Editing an antibody Fv against a cupin-domain protein

The target is a cupin domain-containing protein from the TACK group of archaea, and may be one domain of a longer chain.

Target sequence: MIKKITPKEYFTSERCYVAENYSTETVSIARATVKPGVTTKAHHLKNSVQEIYIITSGKGKVQIGNLEPTEVSPGDVVVIPANTSQKISNIGKSDLVFYCVCTPRFTEECYIDEEPEEP

Starting Fv: VH: QVQLQQSGPRLVRPSQTLSLTCAISGDSVSSSDGFWSWIRQSPSRGLEWLGRTIWLAGPLDDYAVSVKSRITVNPDTSRNQFTLQLNSVTPEDTALYYCARSYFTGYRKTLGFVYWGQGTLVTVSS VL: QSALTQPASVSGSPGQSITISCTGTSSNIGGYDSVSWYQQHPDKAPKVLLYEVSKRLSGVSSRFSGSKSGNTASLTISGLQAEDQADYHCSSAGDRNIPVFGGGTKLTVL

A model of the two together, with the target as the first chain:
Amino acid sequence: MIKKITPKEYFTSERCYVAENYSTETVSIARATVKPGVTTKAHHLKNSVQEIYIITSGKGKVQIGNLEPTEVSPGDVVVIPANTSQKISNIGKSDLVFYCVCTPRFTEECYIDEEPEEP
Amino acid sequence: QVQLQQSGPRLVRPSQTLSLTCAISGDSVSSSDGFWSWIRQSPSRGLEWLGRTIWLAGPLDDYAVSVKSRITVNPDTSRNQFTLQLNSVTPEDTALYYCARSYFTGYRKTLGFVYWGQGTLVTVSS
Amino acid sequence: QSALTQPASVSGSPGQSITISCTGTSSNIGGYDSVSWYQQHPDKAPKVLLYEVSKRLSGVSSRFSGSKSGNTASLTISGLQAEDQADYHCSSAGDRNIPVFGGGTKLTVL
Repeated sequence: MIKKITPKEYFTSERCYVAENYSTETVSIARATVKPGVTTKAHHLKNSVQEIYIITSGKGKVQIGNLEPTEVSPGDVVVIPANTSQKISNIGKSDLVFYCVCTPRFTEECYIDEEPEEP
Repeated sequence: QVQLQQSGPRLVRPSQTLSLTCAISGDSVSSSDGFWSWIRQSPSRGLEWLGRTIWLAGPLDDYAVSVKSRITVNPDTSRNQFTLQLNSVTPEDTALYYCARSYFTGYRKTLGFVYWGQGTLVTVSS
Repeated sequence: QSALTQPASVSGSPGQSITISCTGTSSNIGGYDSVSWYQQHPDKAPKVLLYEVSKRLSGVSSRFSGSKSGNTASLTISGLQAEDQADYHCSSAGDRNIPVFGGGTKLTVL
């Protein structure tokens, strides 16, 4: 089976665009797009969901748990265990694009927002 | 609670720019928990979404294809308001204009437009 | 030409149930679970009744219910009352959560 790039895209409360290419009970694969200067909301995934980012274009800076923020570029792989805080910033001038692989699959229920709304 | 108060001229000449303001109380235009939108209504077209903004360390905007070349939506965080500018208007732009607020109810879903301004009937005529 | 198709009008008598349809495509209603329904009385702004296909906003009567099948969403009003006489609008999210609206349905209560 070959899954072509889907035109179906969401702008999410995480502050990025997401297009889901593939989802089964055991794995989901989505493409994320973060516009220049945007930082995604800090969050973690519950229900034993771990997430992998595969950077395909642009330049980012990722923070995982209490680790120091680290720059990422195309070809880099970011492995984020379940229940681990995560956020990523687009520090370049073009779109930051990466694939998100979640095992087991991502569901809206597993997403836990760690940033309260600020005035 | 949340209230949206609209202001702006009610008569605009063809080829000019239509400008409306939506003043916000009980919420912040810089809140990122949803979108601030402009919607218009006419007998021939019903409700028509025109565009939206969300504040993310600066505005991020989306516009309807039908007006994309002529529209700007501008948030103003210092005055807690957002504006509509629609350039090069024609009589077809005559409509009742609303500002409206929607919220995320989850990661990728929204509540819809919960709060609406009072509406501004704008006539485009010479 | 609305992106979503609704009947122009429906009518019913007090106590009856009526259903208003809203038909789109796989690019909106069929592909997303973000259908909302609005009630609009004369000279007033629309008021959201339902969101996410079937969820009622707090304070909305349980007489209002929603569903969808394929590319068609439905609003059902049971126990019809005179105050239900209004225009009803559907909307759906599409790509990037951008909403599209139906043309509206005038409900007359006889």

The site centres on the target stretch from K8 to Y17, joined by K35, F106, E108, Y111 and E117 in the acidic tail. Numbering is sequential along each chain and follows no antibody scheme. Every structure and binding outcome here is computed, and none comes from measurement.

Design 1. The edits are heavy-chain S31->K, S32->T and K109->G. Beforehand, S31 grazes target E117, S32 hydrogen-bonds to it, and K109 brushes target E108. Predicted binding is stronger, and all three edits carry forward. T32 keeps a side-chain hydrogen bond to E117, K31 lies loosely along the tail, and G109 has no lasting contact. Lysine may suit the acidic tail, but no edit can be credited separately.

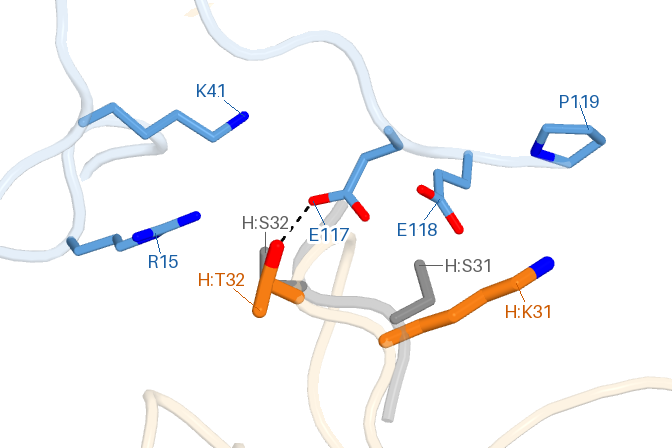
Heavy-chain S32->T and S31->K near target R15, E117 and E118, with old side chains gray, new ones orange and target residues blue. Only one of the repeated predictions is pictured each time, with dashes for its possible hydrogen bonds; the description keeps to bonds found in a majority of the models.

Design 2. Heavy-chain Y107->R replaces a CDR-H3 tyrosine that rests against target T12, E14, F106, E108 and Y111, pairs backbones with S13 and hydrogen-bonds to E14. The edit is predicted to be neutral and is not kept. Arginine retains most of the packing and forms salt bridges with E14 and E108, which may make up for the ring and hydroxyl.

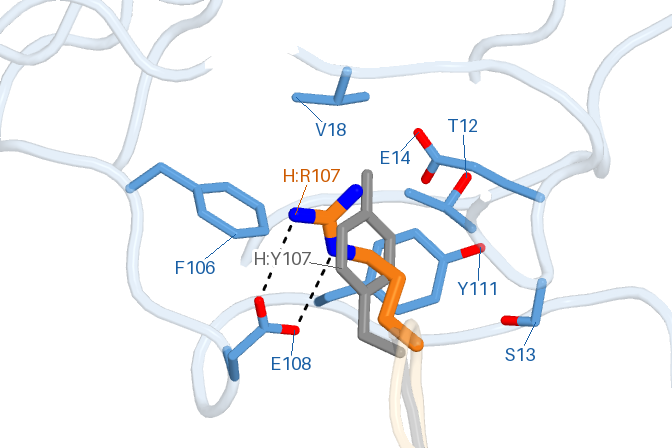
Heavy-chain Y107->R among target T12, E14, F106 and E108.

Design 3. Heavy-chain D33->K and Y107->S accompany light-chain G31->E. D33 grazes target E117, Y107 fills the pocket beside target E14, and the G31 backbone hydrogen-bonds to target K8. The design ranks worse than the best design so far and is dropped. K33 engages the tail, but E31 loses the K8 bond, and S107 bonds to target E108 while giving up the packing and the E14 bond. The emptied pocket is a plausible cause, though it is not isolated.

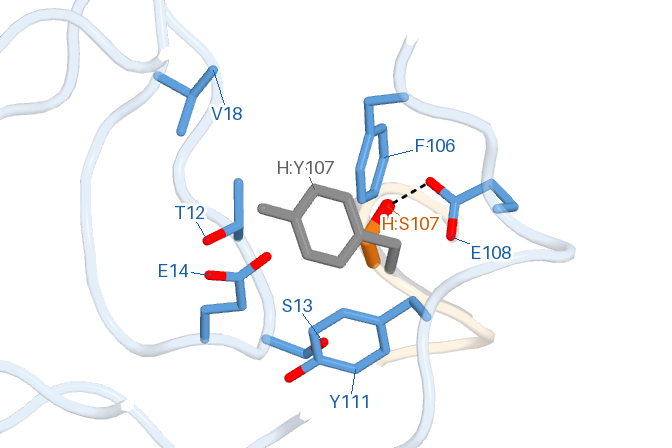
Heavy-chain Y107->S with target S13, E14 and E108.

Design 4. Heavy-chain Y107->F removes only the hydroxyl from the side chain that hydrogen-bonds to target E14. Predicted binding is weaker, so tyrosine stays. Phenylalanine preserves most of the packing and the backbone pairing with target S13, which points to the missing E14 bond as the likely cost.

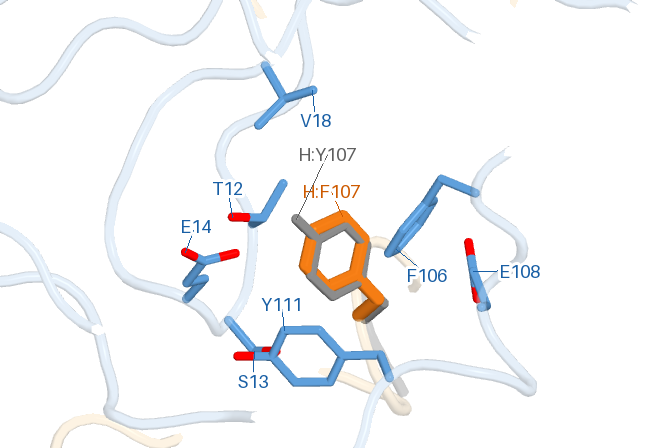
Heavy-chain Y107->F with target S13, E14 and Y111.

Design 5. Heavy-chain R108->Y changes an arginine that lies against target Y10 and forms a salt bridge with target E108. This design outperforms the best design so far in silico and replaces it. The tyrosine contacts target Y10, T12, F106 and E108. Elsewhere, heavy-chain T32 and G106 gain hydrogen bonds to target R15 and S13, respectively. A ring seems to suit this partly aromatic patch better than a flexible, charged side chain.

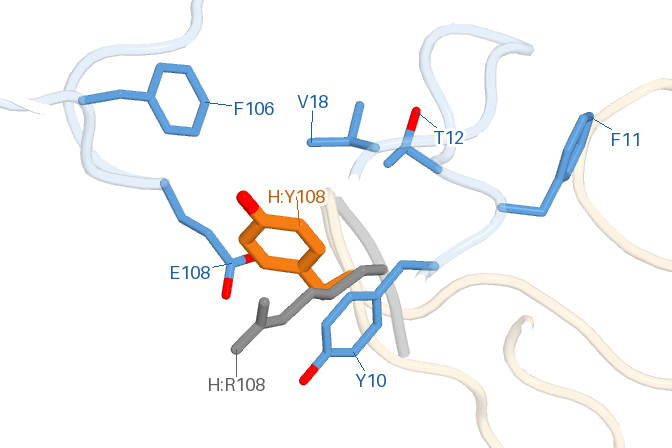
Heavy-chain R108->Y beside target Y10, T12, F106 and E108.

Design 6. Light-chain D95->I alters an aspartate in only glancing contact with target P7 and E9. The edit is predicted to be deleterious and is discarded. Isoleucine finds no stable partner, and heavy-chain F104 loses its contact with target T12. These small changes do not clearly explain the result.

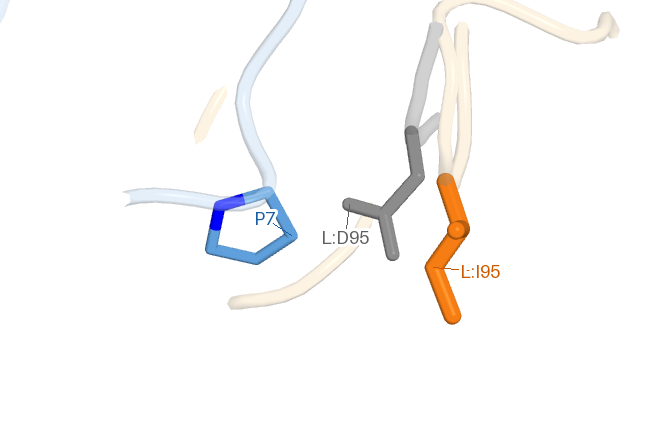
Light-chain D95->I near target P7.

Design 7. Light-chain R96->A shortens a residue that leans on target E9 and Y17, holding E9 by a salt bridge and a backbone hydrogen bond. The design ranks about the same, and arginine stays. Alanine only skims target P7 and E9, suggesting that the lost contacts add little overall.

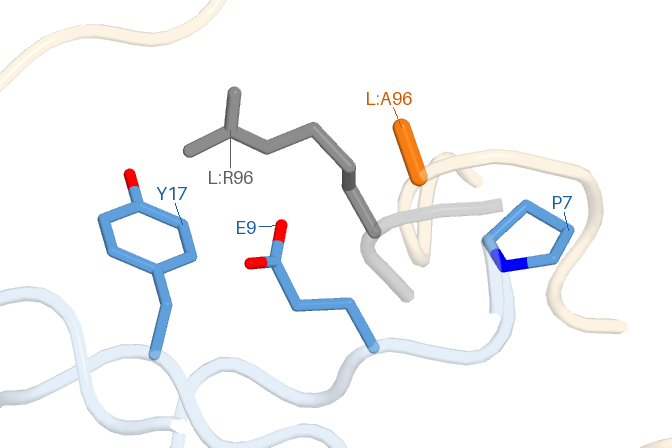
Light-chain R96->A with target P7, E9 and Y17.

Design 8. Heavy-chain Y107->F returns, now next to heavy-chain Y108. The tyrosine at 107 still fills its pocket and hydrogen-bonds to target E14. Predicted binding is far weaker, and the edit is rejected. Phenylalanine keeps the packing and backbone bonds and even reaches target V18, so the lost hydroxyl bond is again the likely reason.

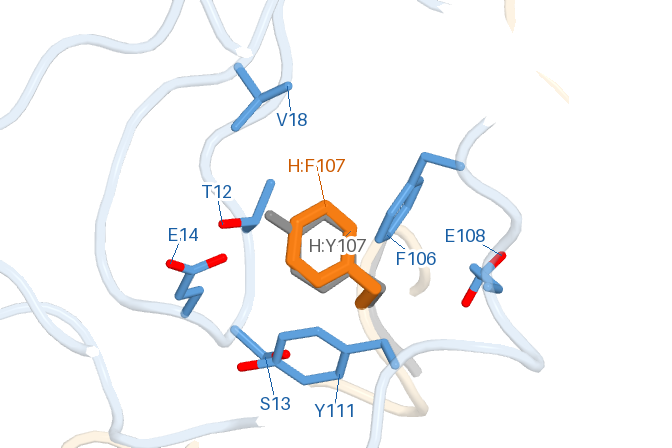
Heavy-chain Y107->F among target E14, V18, F106 and E108.

Design 9. Light-chain Y32->K replaces a tyrosine that sits against target K8 and Y10 and hydrogen-bonds to the E9 backbone. The edit is predicted to be tolerated, without gain, and is not adopted. Lysine keeps the Y10 contact and forms a salt bridge with target E20, while heavy-chain Y108 trades packing against target F106 for a hydrogen bond to E20. Gains and losses appear to cancel.

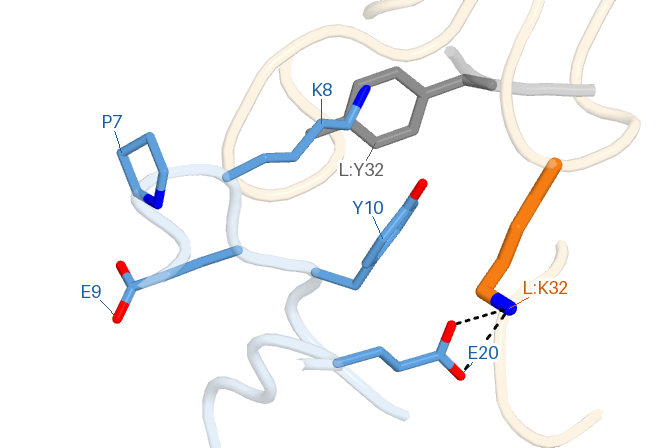
Light-chain Y32->K with target K8, Y10 and E20.

Design 10. Heavy-chain D33->N swaps an acid for an amide at a position that lightly contacts target E117. The edit is predicted to be advantageous and joins the best design so far. The N33 backbone hydrogen-bonds to E117, and its side chain to the backbone of target E118. Removing a negative charge probably eases the approach of the acidic tail, and the amide adds a donor that aspartate lacks.

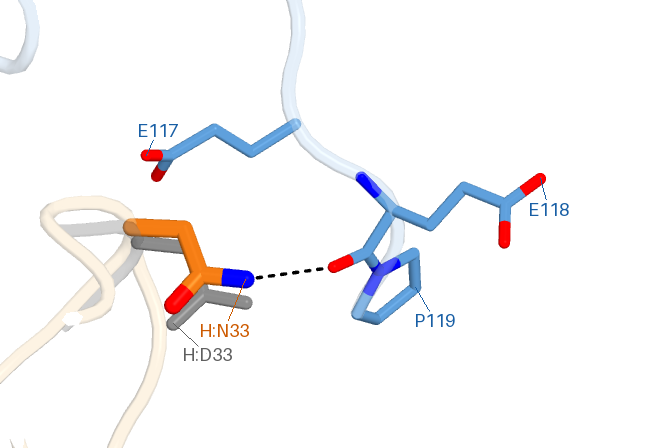
Heavy-chain D33->N beside target E117, E118 and P119.

Design 11. Heavy-chain Y108->L exchanges the ring lying over target Y10, T12 and F106 for a branched aliphatic group. The design ranks far worse and is set aside. Leucine contacts target Y10, T12 and E108 but not F106, and heavy-chain T32 and F104 lose their contacts with target R15 and T12. Hydrophobicity alone seems insufficient, and the broad ring may help seat the neighbouring loops.

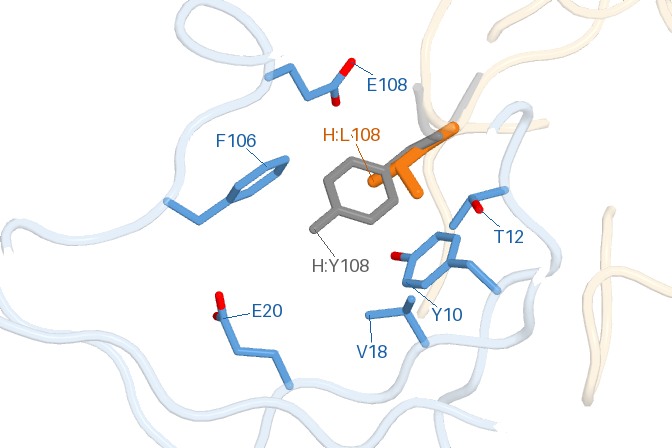
Heavy-chain Y108->L with target Y10, T12 and F106.

Design 12. Heavy-chain G58->R adds a long side chain at a CDR-H2 position with no persistent target contact. Predicted binding is essentially unchanged, so glycine remains. Arginine hydrogen-bonds to the backbone of target P36, a peripheral contact that may only repay the cost of ordering the side chain.

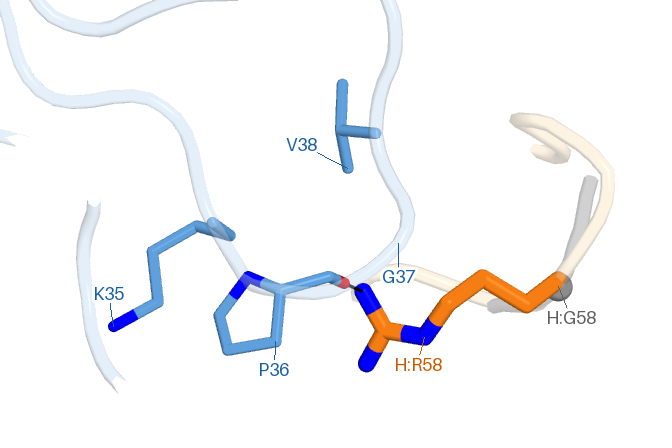
Heavy-chain G58->R near target K35, P36 and G37.

Design 13. Heavy-chain F35->E, L56->M and Y107->H come together. F35 rests on target F11, L56 on target R15 and V38, and Y107 in the pocket by target E14. The design underperforms by a wide margin in silico and is dropped. Its placement on the target is too uncertain to read contacts from. A charge beside F11 or a shorter ring at 107 could be responsible, but the effects cannot be separated.

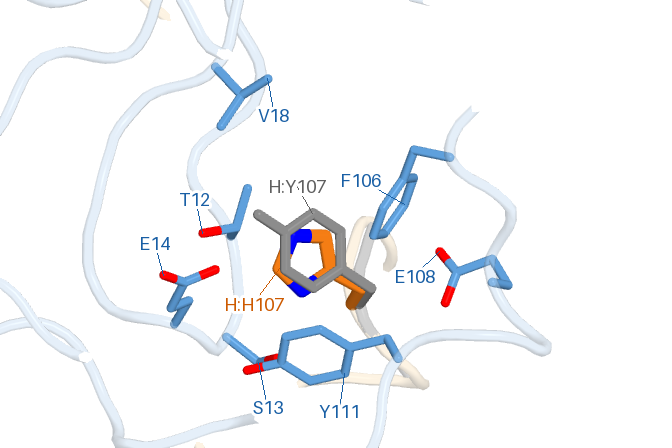
Heavy-chain Y107->H with target T12, E14 and F106.

Design 14. Heavy-chain L60->K puts a charge where leucine touches target F11 and K35. The edit is predicted to be neutral and is not retained. Lysine makes no sustained contact, while heavy-chain N33 and A57 gain contacts with target E117 and G37. Either these compensate or the leucine contributes little.

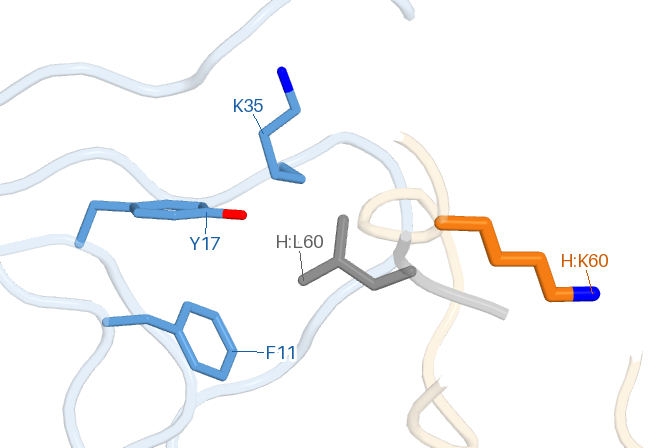
Heavy-chain L60->K near target F11, Y17 and K35.

Design 15. Heavy-chain I54->L moves the branch point of a side chain nestled against target F11. The design ranks about level, and isoleucine stays. Leucine hardly reaches F11, but heavy-chain F35, L60 and F104 still cover that ring, which probably cushions the change.

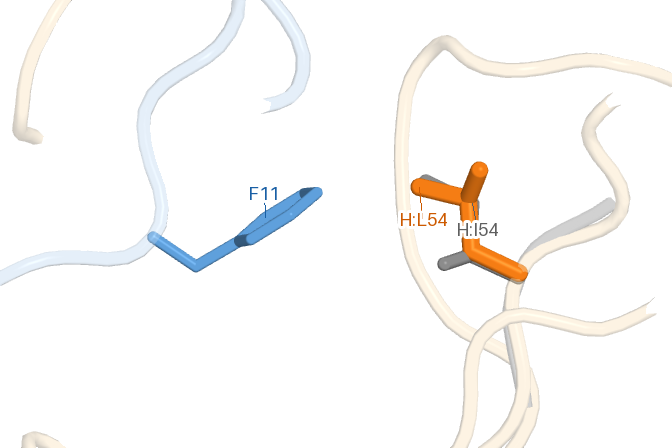
Heavy-chain I54->L beside target F11.

Design 16. Heavy-chain T32->W enlarges a residue that hydrogen-bonds to target R15 and E117. The edit is predicted to be severely damaging and is not kept. Tryptophan lies against target R15 and E118 without those bonds, and heavy-chain K31 and N33 also lose bonds to the tail. The bulky ring likely disrupts a closely fitted polar network.

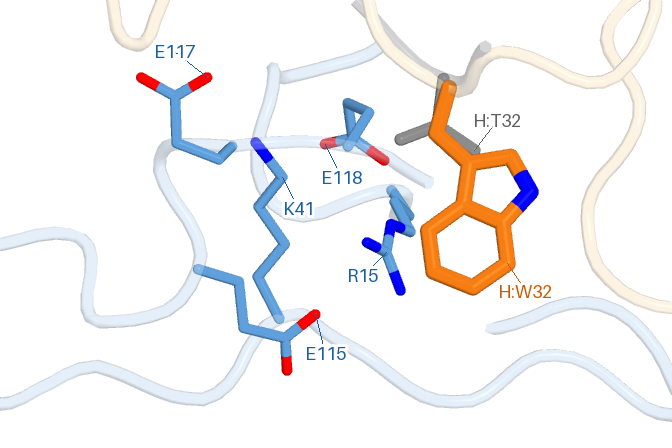
Heavy-chain T32->W with target R15, E117 and E118.

The best design overall is design 10, carrying heavy-chain S31->K, S32->T, D33->N, R108->Y and K109->G. It ranks far better than the start, and its interface is predicted with confidence.

Final Fv: VH: QVQLQQSGPRLVRPSQTLSLTCAISGDSVSKTNGFWSWIRQSPSRGLEWLGRTIWLAGPLDDYAVSVKSRITVNPDTSRNQFTLQLNSVTPEDTALYYCARSYFTGYYGTLGFVYWGQGTLVTVSS VL: QSALTQPASVSGSPGQSITISCTGTSSNIGGYDSVSWYQQHPDKAPKVLLYEVSKRLSGVSSRFSGSKSGNTASLTISGLQAEDQADYHCSSAGDRNIPVFGGGTKLTVL

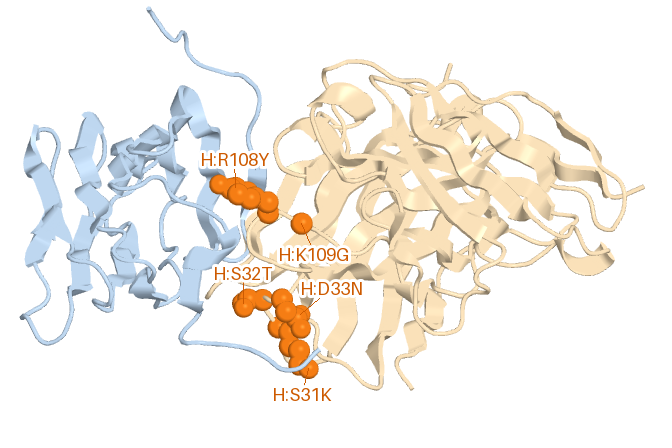
The final complex, with the target pale blue, the Fv pale orange and side chains that differ from the start as orange spheres.

Against this target, the predictions favor tyrosines at heavy-chain 107 and 108. Position 107 appears to need both bulk and a polar group that reaches target E14, and arginine serves about as well there. Position 108 does best with an aromatic ring over target Y10, T12 and F106. Beside the acidic tail, they favor compact, uncharged hydrogen-bonding residues, with threonine at heavy-chain 32 and asparagine at 33.

Hydrophobic residues surround target F11, though heavy-chain 54 and 60 each tolerate the edit tried, as do heavy-chain 58 and light-chain 32 and 96. The predictions argue against phenylalanine at heavy-chain 107, leucine at 108, tryptophan at 32 and aspartate at 33, and against isoleucine at light-chain 95.